# A nanobody at the surface of a DUF2188 protein

Our target was a DUF2188 domain-containing protein from Bradyrhizobium, or possibly one domain of it. The site spanned several strands and their neighbouring loops, a surface rich in charged side chains.

Here is the target: MTKLPKYTLSHNDSRDRWELRQDKTRDLVKSFDTKADATAGGALSRALGKEGGSVKIEKISGGYQEERTFPRSADPRKSKG

And here is the starting binder, a nanobody: QVQLVESGGRLVQTGGSLRLSCAASGDTSGVYDMGWFRQAPGKEREFVAAINLKSGKTYYADSVAGRFTISRDNAKNTVALQMNSLKPEDTAIYYCAAESLYDPDGSFRYWGQGTQVTVSS

Structure prediction before any mutation:
């Protein structure tokens, strides 16, 4: 409960979409048409909700690019998309 | 329909290696991802590794990264999981799973029956 959940934002080469999936389960949380859509504004924060999380963002080729951390929040407005 | 059949699970010693195999059959035209999940007694099923059958991109759970290698065989409908440096915490039933391009929610819909891997100390 206290550790932030881990996610990966990656390109699905078969669907040609960017997917946010939970690392532990591989469950799809949300997909986006482009990486820009996924990384813009509050898109990731809204997708993760108030539990927050740590997102590994991949290059389109599949290699690691960066990681963004979204702290857990009690404020529902933080989860806007 | 897609059928998945795992093979290769057995008892091995800590530090040992094991190769699991999964063959997909049936109407596999829409299958684009295949992967491995595992479930130990009393625990939730967890992701282990996946491979995109079109591009060959691989994904690994942190707990197995560097020790396990997923690969696809010459037939795109067959994948293998090479497990090295096995630890007792790798003991679980290992399930092969597949995801179809036509599944609107992007979930792994097809599952094998599982193969038991036991790592003794």
């Amino acid at each position: 409960m206290t550790k932030l959940p881990k996610y990966t934002l990656s390109h699905n080469d078969s669907r040609d979409r960017w997917e946010l999936r939970q690392d532990k389960t591989r469950d799809l949380v949300k997909s986006f048409d482009t990486k820009a859509d996924a990384t813009a504004g509050g898109a990731l924060s809204r997708a993760l909700g108030k539990e927050g999380g740590s997102v590994k963002i991949e290059k389109i080729s599949g290699g690691y690019q960066e990681e963004r951390t979204f702290p857990r929040s009690a404020d529902p407005r933080k989860s806007k998309g | 329909q897609v059928q998945l059949v795992e093979s290769g699970g057995r008892l091995v010693q800590t530090g040992g290696s094991l190769r699991l195999s999964c063959a997909a059959s049936g109407d596999t035209s829409g299958v684009y991802d295949m992967g491995w999940f595992r479930q130990a007694p009393g625990k939730e099923r967890e992701f282990v590794a996946a491979i995109n059958l079109k591009s060959g991109k691989t994904y690994y759970a942190d707990s197995v990264a560097g020790r396990f290698t997923i690969s696809r065989d010459n037939a795109k409908n067959t994948v293998a999981l090479q497990m090295n440096s096995l630890k007792p915490e790798d003991t679980a039933i290992y399930y092969c799973a597949a995801e179809s391009l036509y599944d609107p929610d992007g979930s792994f819909r097809y599952w094998g029956q599982g193969t038991q891997v036991t790592v003794s100390s």

The structures were generated by modelling and the effects on binding predicted from them, so nothing here was measured. Numbering runs sequentially along each chain, without an antibody scheme. In each trial, a script made substitutions in the best binder so far, which I'll call the parent sequence.

## The CDRs across the strands and loops

We began with Y59->F and L101->D, and this variant's predicted affinity sank far below the parent's. Binder Y59 had rested against target S10 and R26, and L101 against target S14 and R15. One substitution removed a hydroxyl, while the other put a charge where there had been hydrocarbon packing. Either could have mattered, and the variant could not be placed reliably on the target.

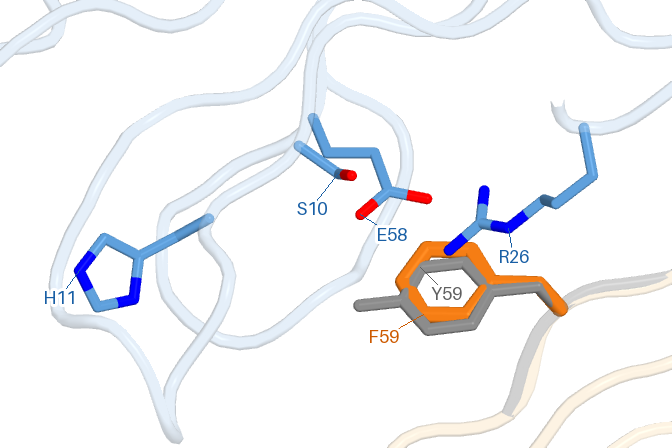
Y59->F is laid onto the parent's pose, with the old side chain gray, the new one orange, and target S10, H11, R26 and E58 blue. Here and below, any dashes link polar atoms that lie close in one sampled model; the text goes by what most predictions agree on, which may be fewer bonds.

Next came S55->Y, D103->E and G106->Y, a variant dropped for far worse predicted binding. Binder S55 had hydrogen-bonded to target D13, while D103 and G106 had made backbone hydrogen bonds to target R15 and R21, respectively. Tyrosines in place of such small residues may have crowded the interface, though no dependable structure emerged to show it.

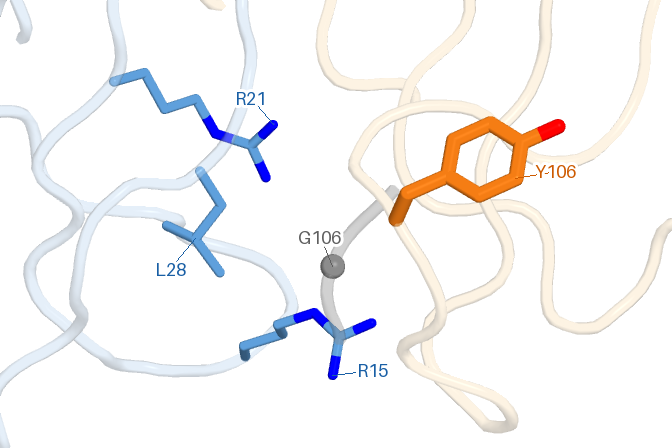
G106->Y is overlaid on the parent's pose beside target R15, R21 and L28.

In the same binder, Y32->I with G106->S was predicted to boost binding. Y32 had leaned on target S14, and isoleucine reached R15 as well. Binder S106 kept the backbone bond to target R21, added hydrogen bonds to R15 and E19, and lay against L28, as a small side chain with a hydroxyl can. Nearby, binder E99 gained a salt bridge to target R15, while L101 stopped packing against that arginine. I can't divide the credit, and both substitutions entered the parent sequence.

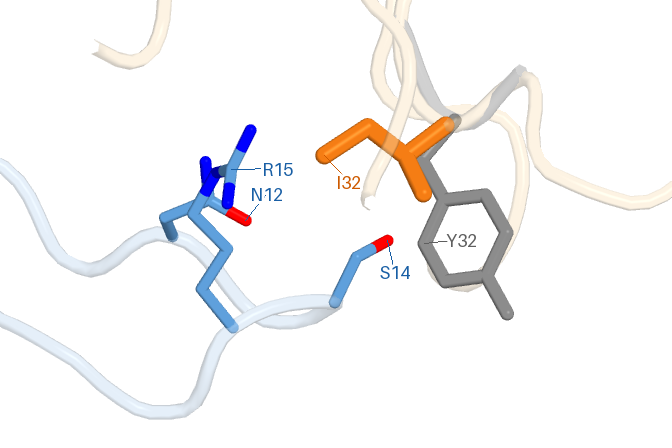
Y32->I appears with target N12, S14 and R15.

After I32->L, L101->Q and P104->H, computed affinity was greatly reduced. Binder I32 had packed against target S14 and R15, L101 had made a backbone bond to that arginine, and P104 had no lasting partner. Proline restrains a loop, so its loss might have disturbed CDR3, but the variant's position was too uncertain to tell.

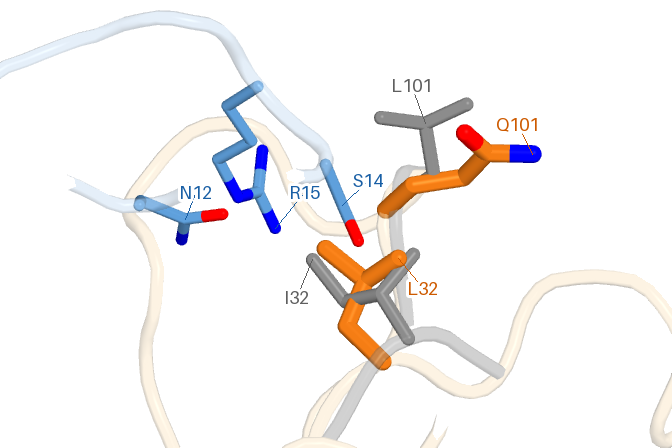
I32->L and L101->Q appear with target N12, S14 and R15.

For I32->Q, K57->Q and D103->Y, the verdict was much worse predicted binding. Consider binder K57: it had formed a salt bridge with target D13, hydrogen-bonded to the backbone of H11 and touched G62. Glutamine can donate hydrogen bonds but has no charge for that bridge. With no trustworthy complex, though, the contacts of binder I32 and D103 with target R15 were also possible casualties.

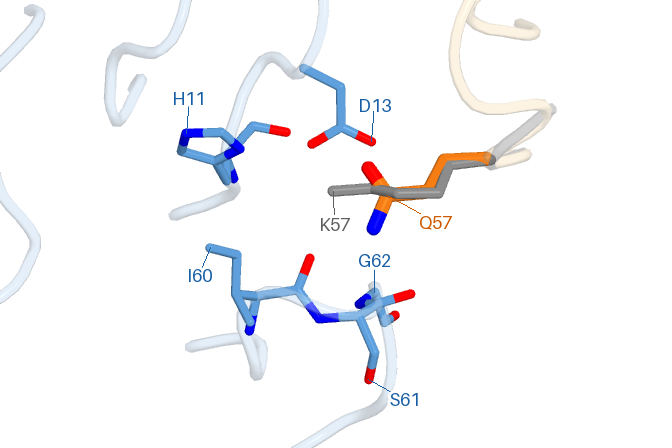
K57->Q is set on the parent's pose among target H11, D13, I60, S61 and G62.

With I32->Y, S100->T and S106->G, expected affinity fell well below the parent's, and no clear binding arrangement remained. The reversions removed the isoleucine and serine that had reached target R15, leaving the starting sequence plus T100. That cast suspicion on threonine, whose branching close to the main chain might have disturbed the backbone bond from binder S100 to target R15.

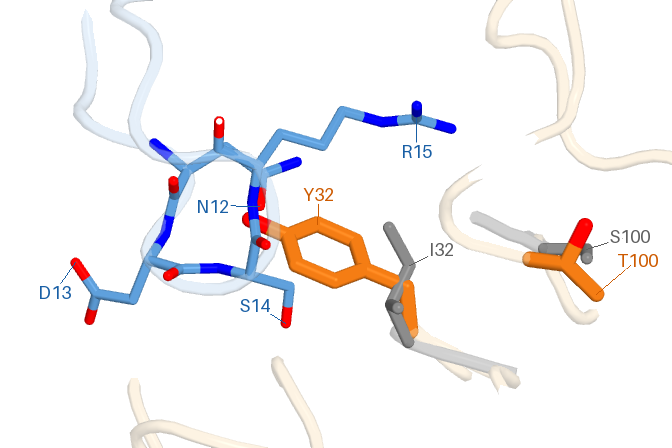
I32->Y and S100->T are overlaid on the parent's pose near target N12, D13, S14 and R15.

The variant with D33->F, E99->R and S100->V was discarded, as it was predicted to bind far worse. Binder E99 had made salt bridges with target R15 and R21, so an arginine there plausibly met repulsion. But D33, which had only grazed target N12, also became bulky, and position 100 again became branched. The modelling gave no firm placement to separate these effects.

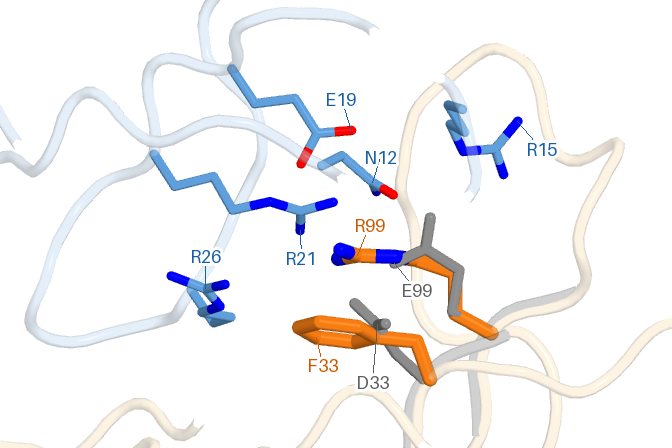
E99->R and D33->F are laid onto the parent's pose with target N12, R15, E19, R21 and R26.

## CDR2 and CDR3 around target D13 and R26

Together, Y59->H and D105->I strengthened modelled binding. Where binder Y59 had packed against target S10 and R26, histidine stayed against R26 and hydrogen-bonded to both R26 and E58. Its ring can accept and donate hydrogen bonds, which may suit oppositely charged neighbours. D105 had only brushed target L28, I105 found no regular partner, and binder D103 lost its backbone bond to target R15. Histidine offered the more visible explanation, but it was not tested alone. Both substitutions were carried forward.

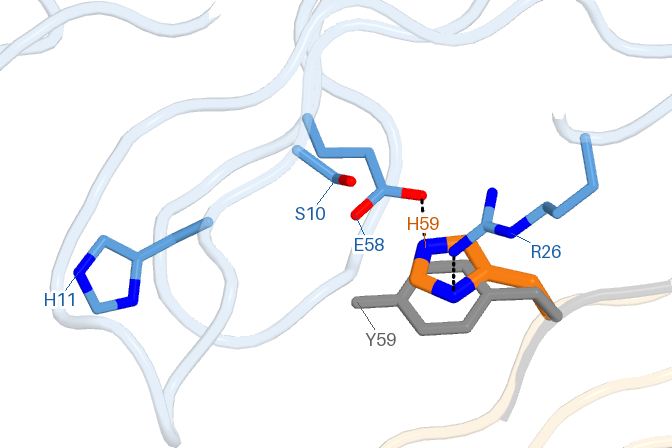
Y59->H appears with target S10, H11, R26 and E58.

Predicted affinity after K57->G and I105->V was sharply reduced, leaving the binder's placement unresolved. Glycine removed the side chain that had paired with target D13, reached the backbones of H11 and I60, and lain against G62. Since valine was a modest change at a position without stable contacts, losing the lysine was the likelier cause.

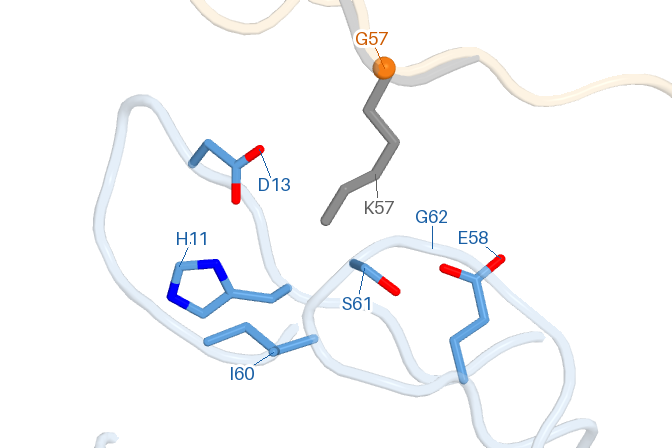
K57->G is overlaid on the parent's pose near target H11, D13, E58 and I60 through G62.

On S100->N, S106->D and F108->S, the computed verdict was much weaker binding. Binder S100 and S106 had both hydrogen-bonded to target R15, S106 had touched target L28, and F108 had rested on target R26. Serine cannot offer an arginine the broad face of an aromatic ring. That was one possible cost, although there was no reliable complex to inspect.

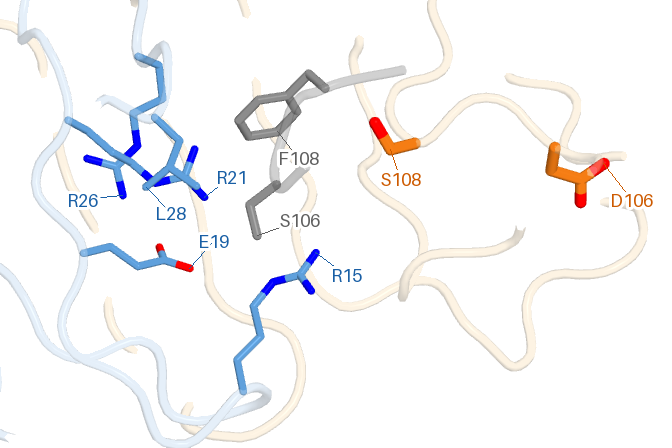
S106->D and F108->S are set on the parent's pose with target R15, E19, R21, R26 and L28.

The variant carrying K54->Y and F108->Q had a predicted affinity far beneath the parent's. Binder K54 had only skimmed target D13 and S14, whereas F108 had packed against target R26. Again I would suspect the missing ring, but with the binding geometry unsettled, the new tyrosine could not be cleared.

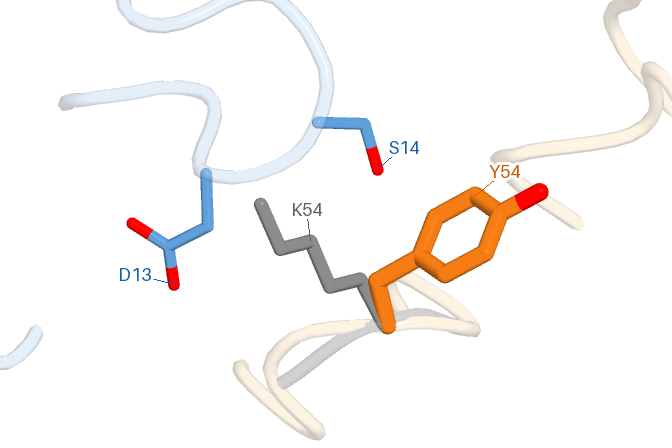
K54->Y is laid onto the parent's pose beside target D13 and S14.

In this binder, K57->N with L101->V was expected to reduce binding severely. Asparagine is short and neutral, so it probably could not reproduce lysine's links to target D13 and the backbones of H11 and I60. Valine also changed a residue that had packed against target R15 and bonded to it through the backbone. As with the other replacements of K57, no convincing complex formed.

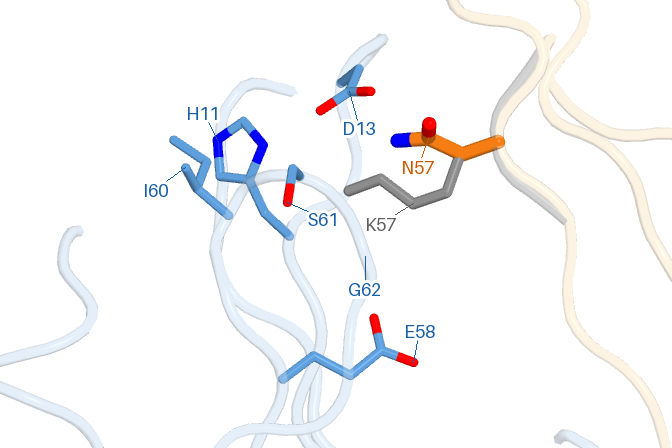
K57->N is overlaid on the parent's pose among target H11, D13, E58 and I60 through G62.

## The target's arginines and their neighbours

After E99->M, S106->G and F108->Y, predicted affinity improved. Binder Y108 kept a ring against target R26 and added a hydrogen bond. Binder D33 gained a salt bridge to that arginine, while H59 lost its hydrogen bond there. Binder G106 gave up serine's contacts but made the backbone bond to target R21, and D103 recovered its own to target R15.

Notice that M99 surrendered the salt bridges to target R15 and R21, and scarcely met the target. It also removed a negative charge near target E19, which may have offset the loss. All three substitutions joined the parent sequence, their separate contributions unknown.

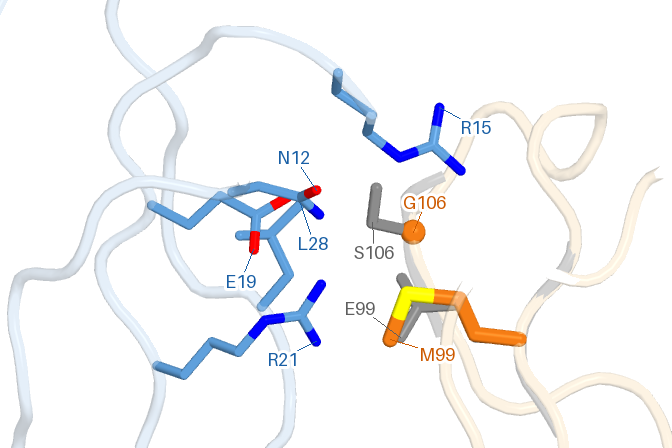
S106->G and E99->M appear with target N12, R15, E19, R21 and L28.

For A50->D with S100->Y, the verdict was roughly steady predicted binding, so the parent stayed. Binder D50 added a salt bridge to alanine's packing on target R26, and H59 regained its hydrogen bond there, but D33 and Y108 lost their polar links to that arginine. Binder Y100 kept the backbone bond to target R15, while D103 lost its own. It looked like an exchange of partners with little net gain.

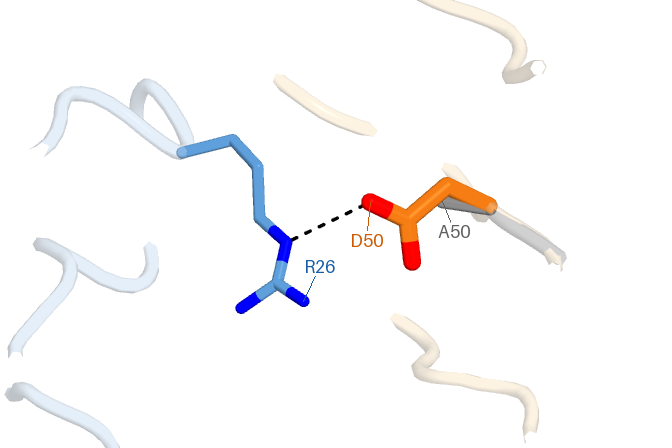
A50->D appears beside target R26.

With S100->Y and S107->N, modelled affinity dropped far below the parent's. Binder Y100 again kept its backbone bond, and N107 reached the backbone of target L28, where serine had made no consistent contact. Binder D103 lost its bond to target R15, but that had also happened in the previous trial. The contacts did not explain so large a fall.

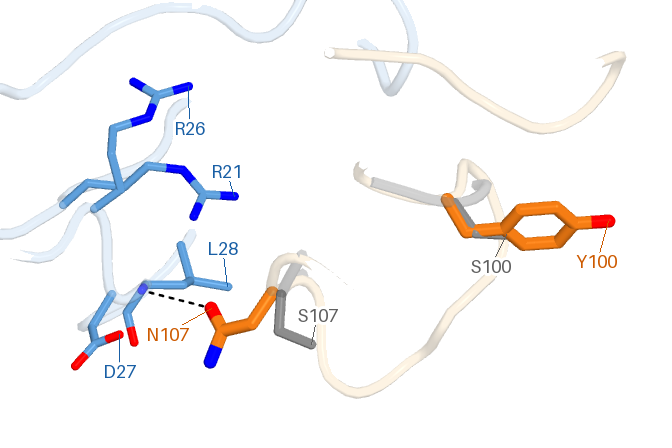
S107->N and S100->Y appear with target R21, R26, D27 and L28.

The A50->D, Y102->G and S107->N variant was set aside, with weaker predicted binding. Binder D50 again paired with target R26 as D33 and Y108 lost their polar links to it, and N107 again bonded to the backbone of target L28. Neither residue at binder position 102 held on to the target. Glycine might have loosened the loop, but the contacts left the cause open.

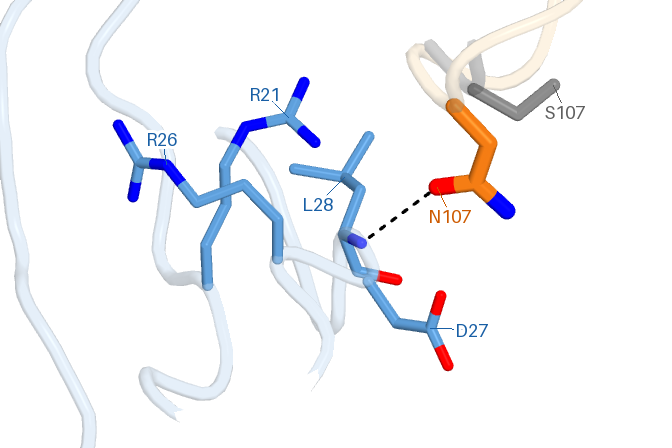
S107->N appears with target R21, R26, D27 and L28.

Introducing K54->L and Y108->D greatly reduced computed binding. Binder L54, like lysine, hardly met target D13 and S14. D108 lost both the packing and the hydrogen bond to target R26, so an opposite charge was apparently no replacement for the ring. Binder R109 gained bonds to the backbone of target T25 and R26, but also approached the like charge of target R21.

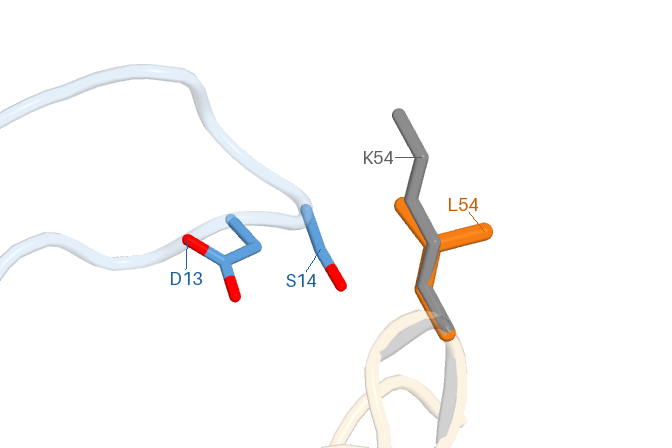
K54->L appears beside target D13 and S14.

After S55->D and G106->L, expected affinity was much reduced. Binder S55 had hydrogen-bonded to target D13, so aspartate probably set acid against acid. Leucine may have crowded the backbone approach to target R21, which glycine and serine had both allowed. Without a credible bound structure, both remained inferences.

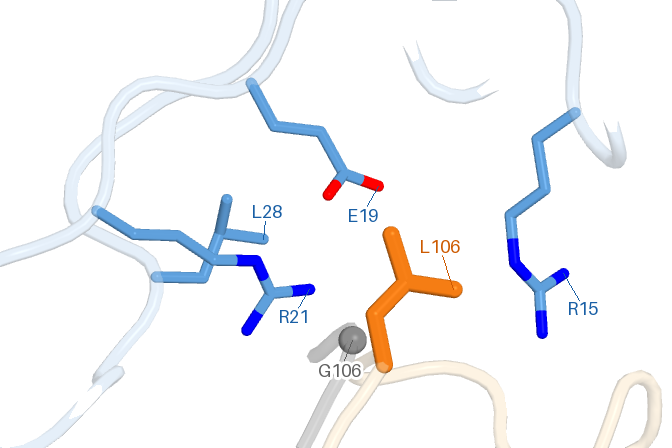
G106->L appears with target R15, E19, R21 and L28.

## The whole interface

The best design carried Y32->I, Y59->H, E99->M, D105->I and F108->Y, with position 106 back at glycine. It was predicted to bind far better than the start, and its interface was modelled with confidence.

Here is its sequence: QVQLVESGGRLVQTGGSLRLSCAASGDTSGVIDMGWFRQAPGKEREFVAAINLKSGKTHYADSVAGRFTISRDNAKNTVALQMNSLKPEDTAIYYCAAMSLYDPIGSYRYWGQGTQVTVSS

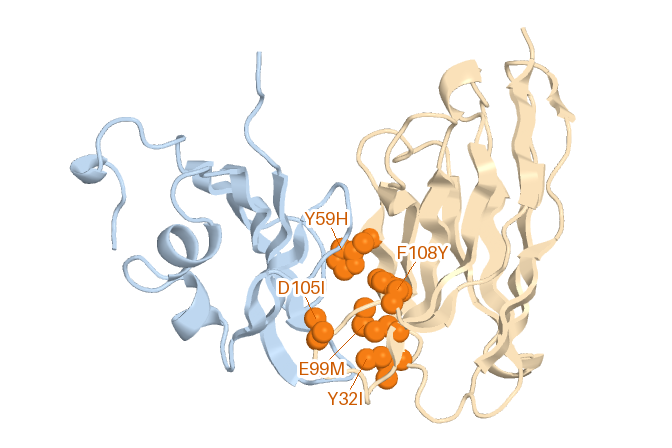
The whole complex shows the target in pale blue, the binder in pale orange, and side chains that differ from the start as orange spheres.

So what did this target want? The predictions favored surrounding target R26 with rings and polar partners: binder F37, F47, H59 and Y108 packed against it alongside A50, while D33 supplied a salt bridge. H59 also hydrogen-bonded to target E58. At target D13, they favored a long, positive lysine at binder position 57 and a small, neutral hydrogen-bonding serine at 55. Beside target S14 and R15, they favored hydrophobic packing from binder I32, with the CDR3 backbone holding target R15 and R21 and a small residue at binder position 106.

Because substitutions always came in groups, the cautions are inferences. The predictions argued against replacing binder K57, removing the ring at 108, adding bulk at 106, placing an acid or a large ring at 55, or using threonine or valine at 100 or asparagine at 107. They also gave no reason to add an acid at binder position 50, where the new salt bridge to target R26 seemed to displace bonds that arginine already had.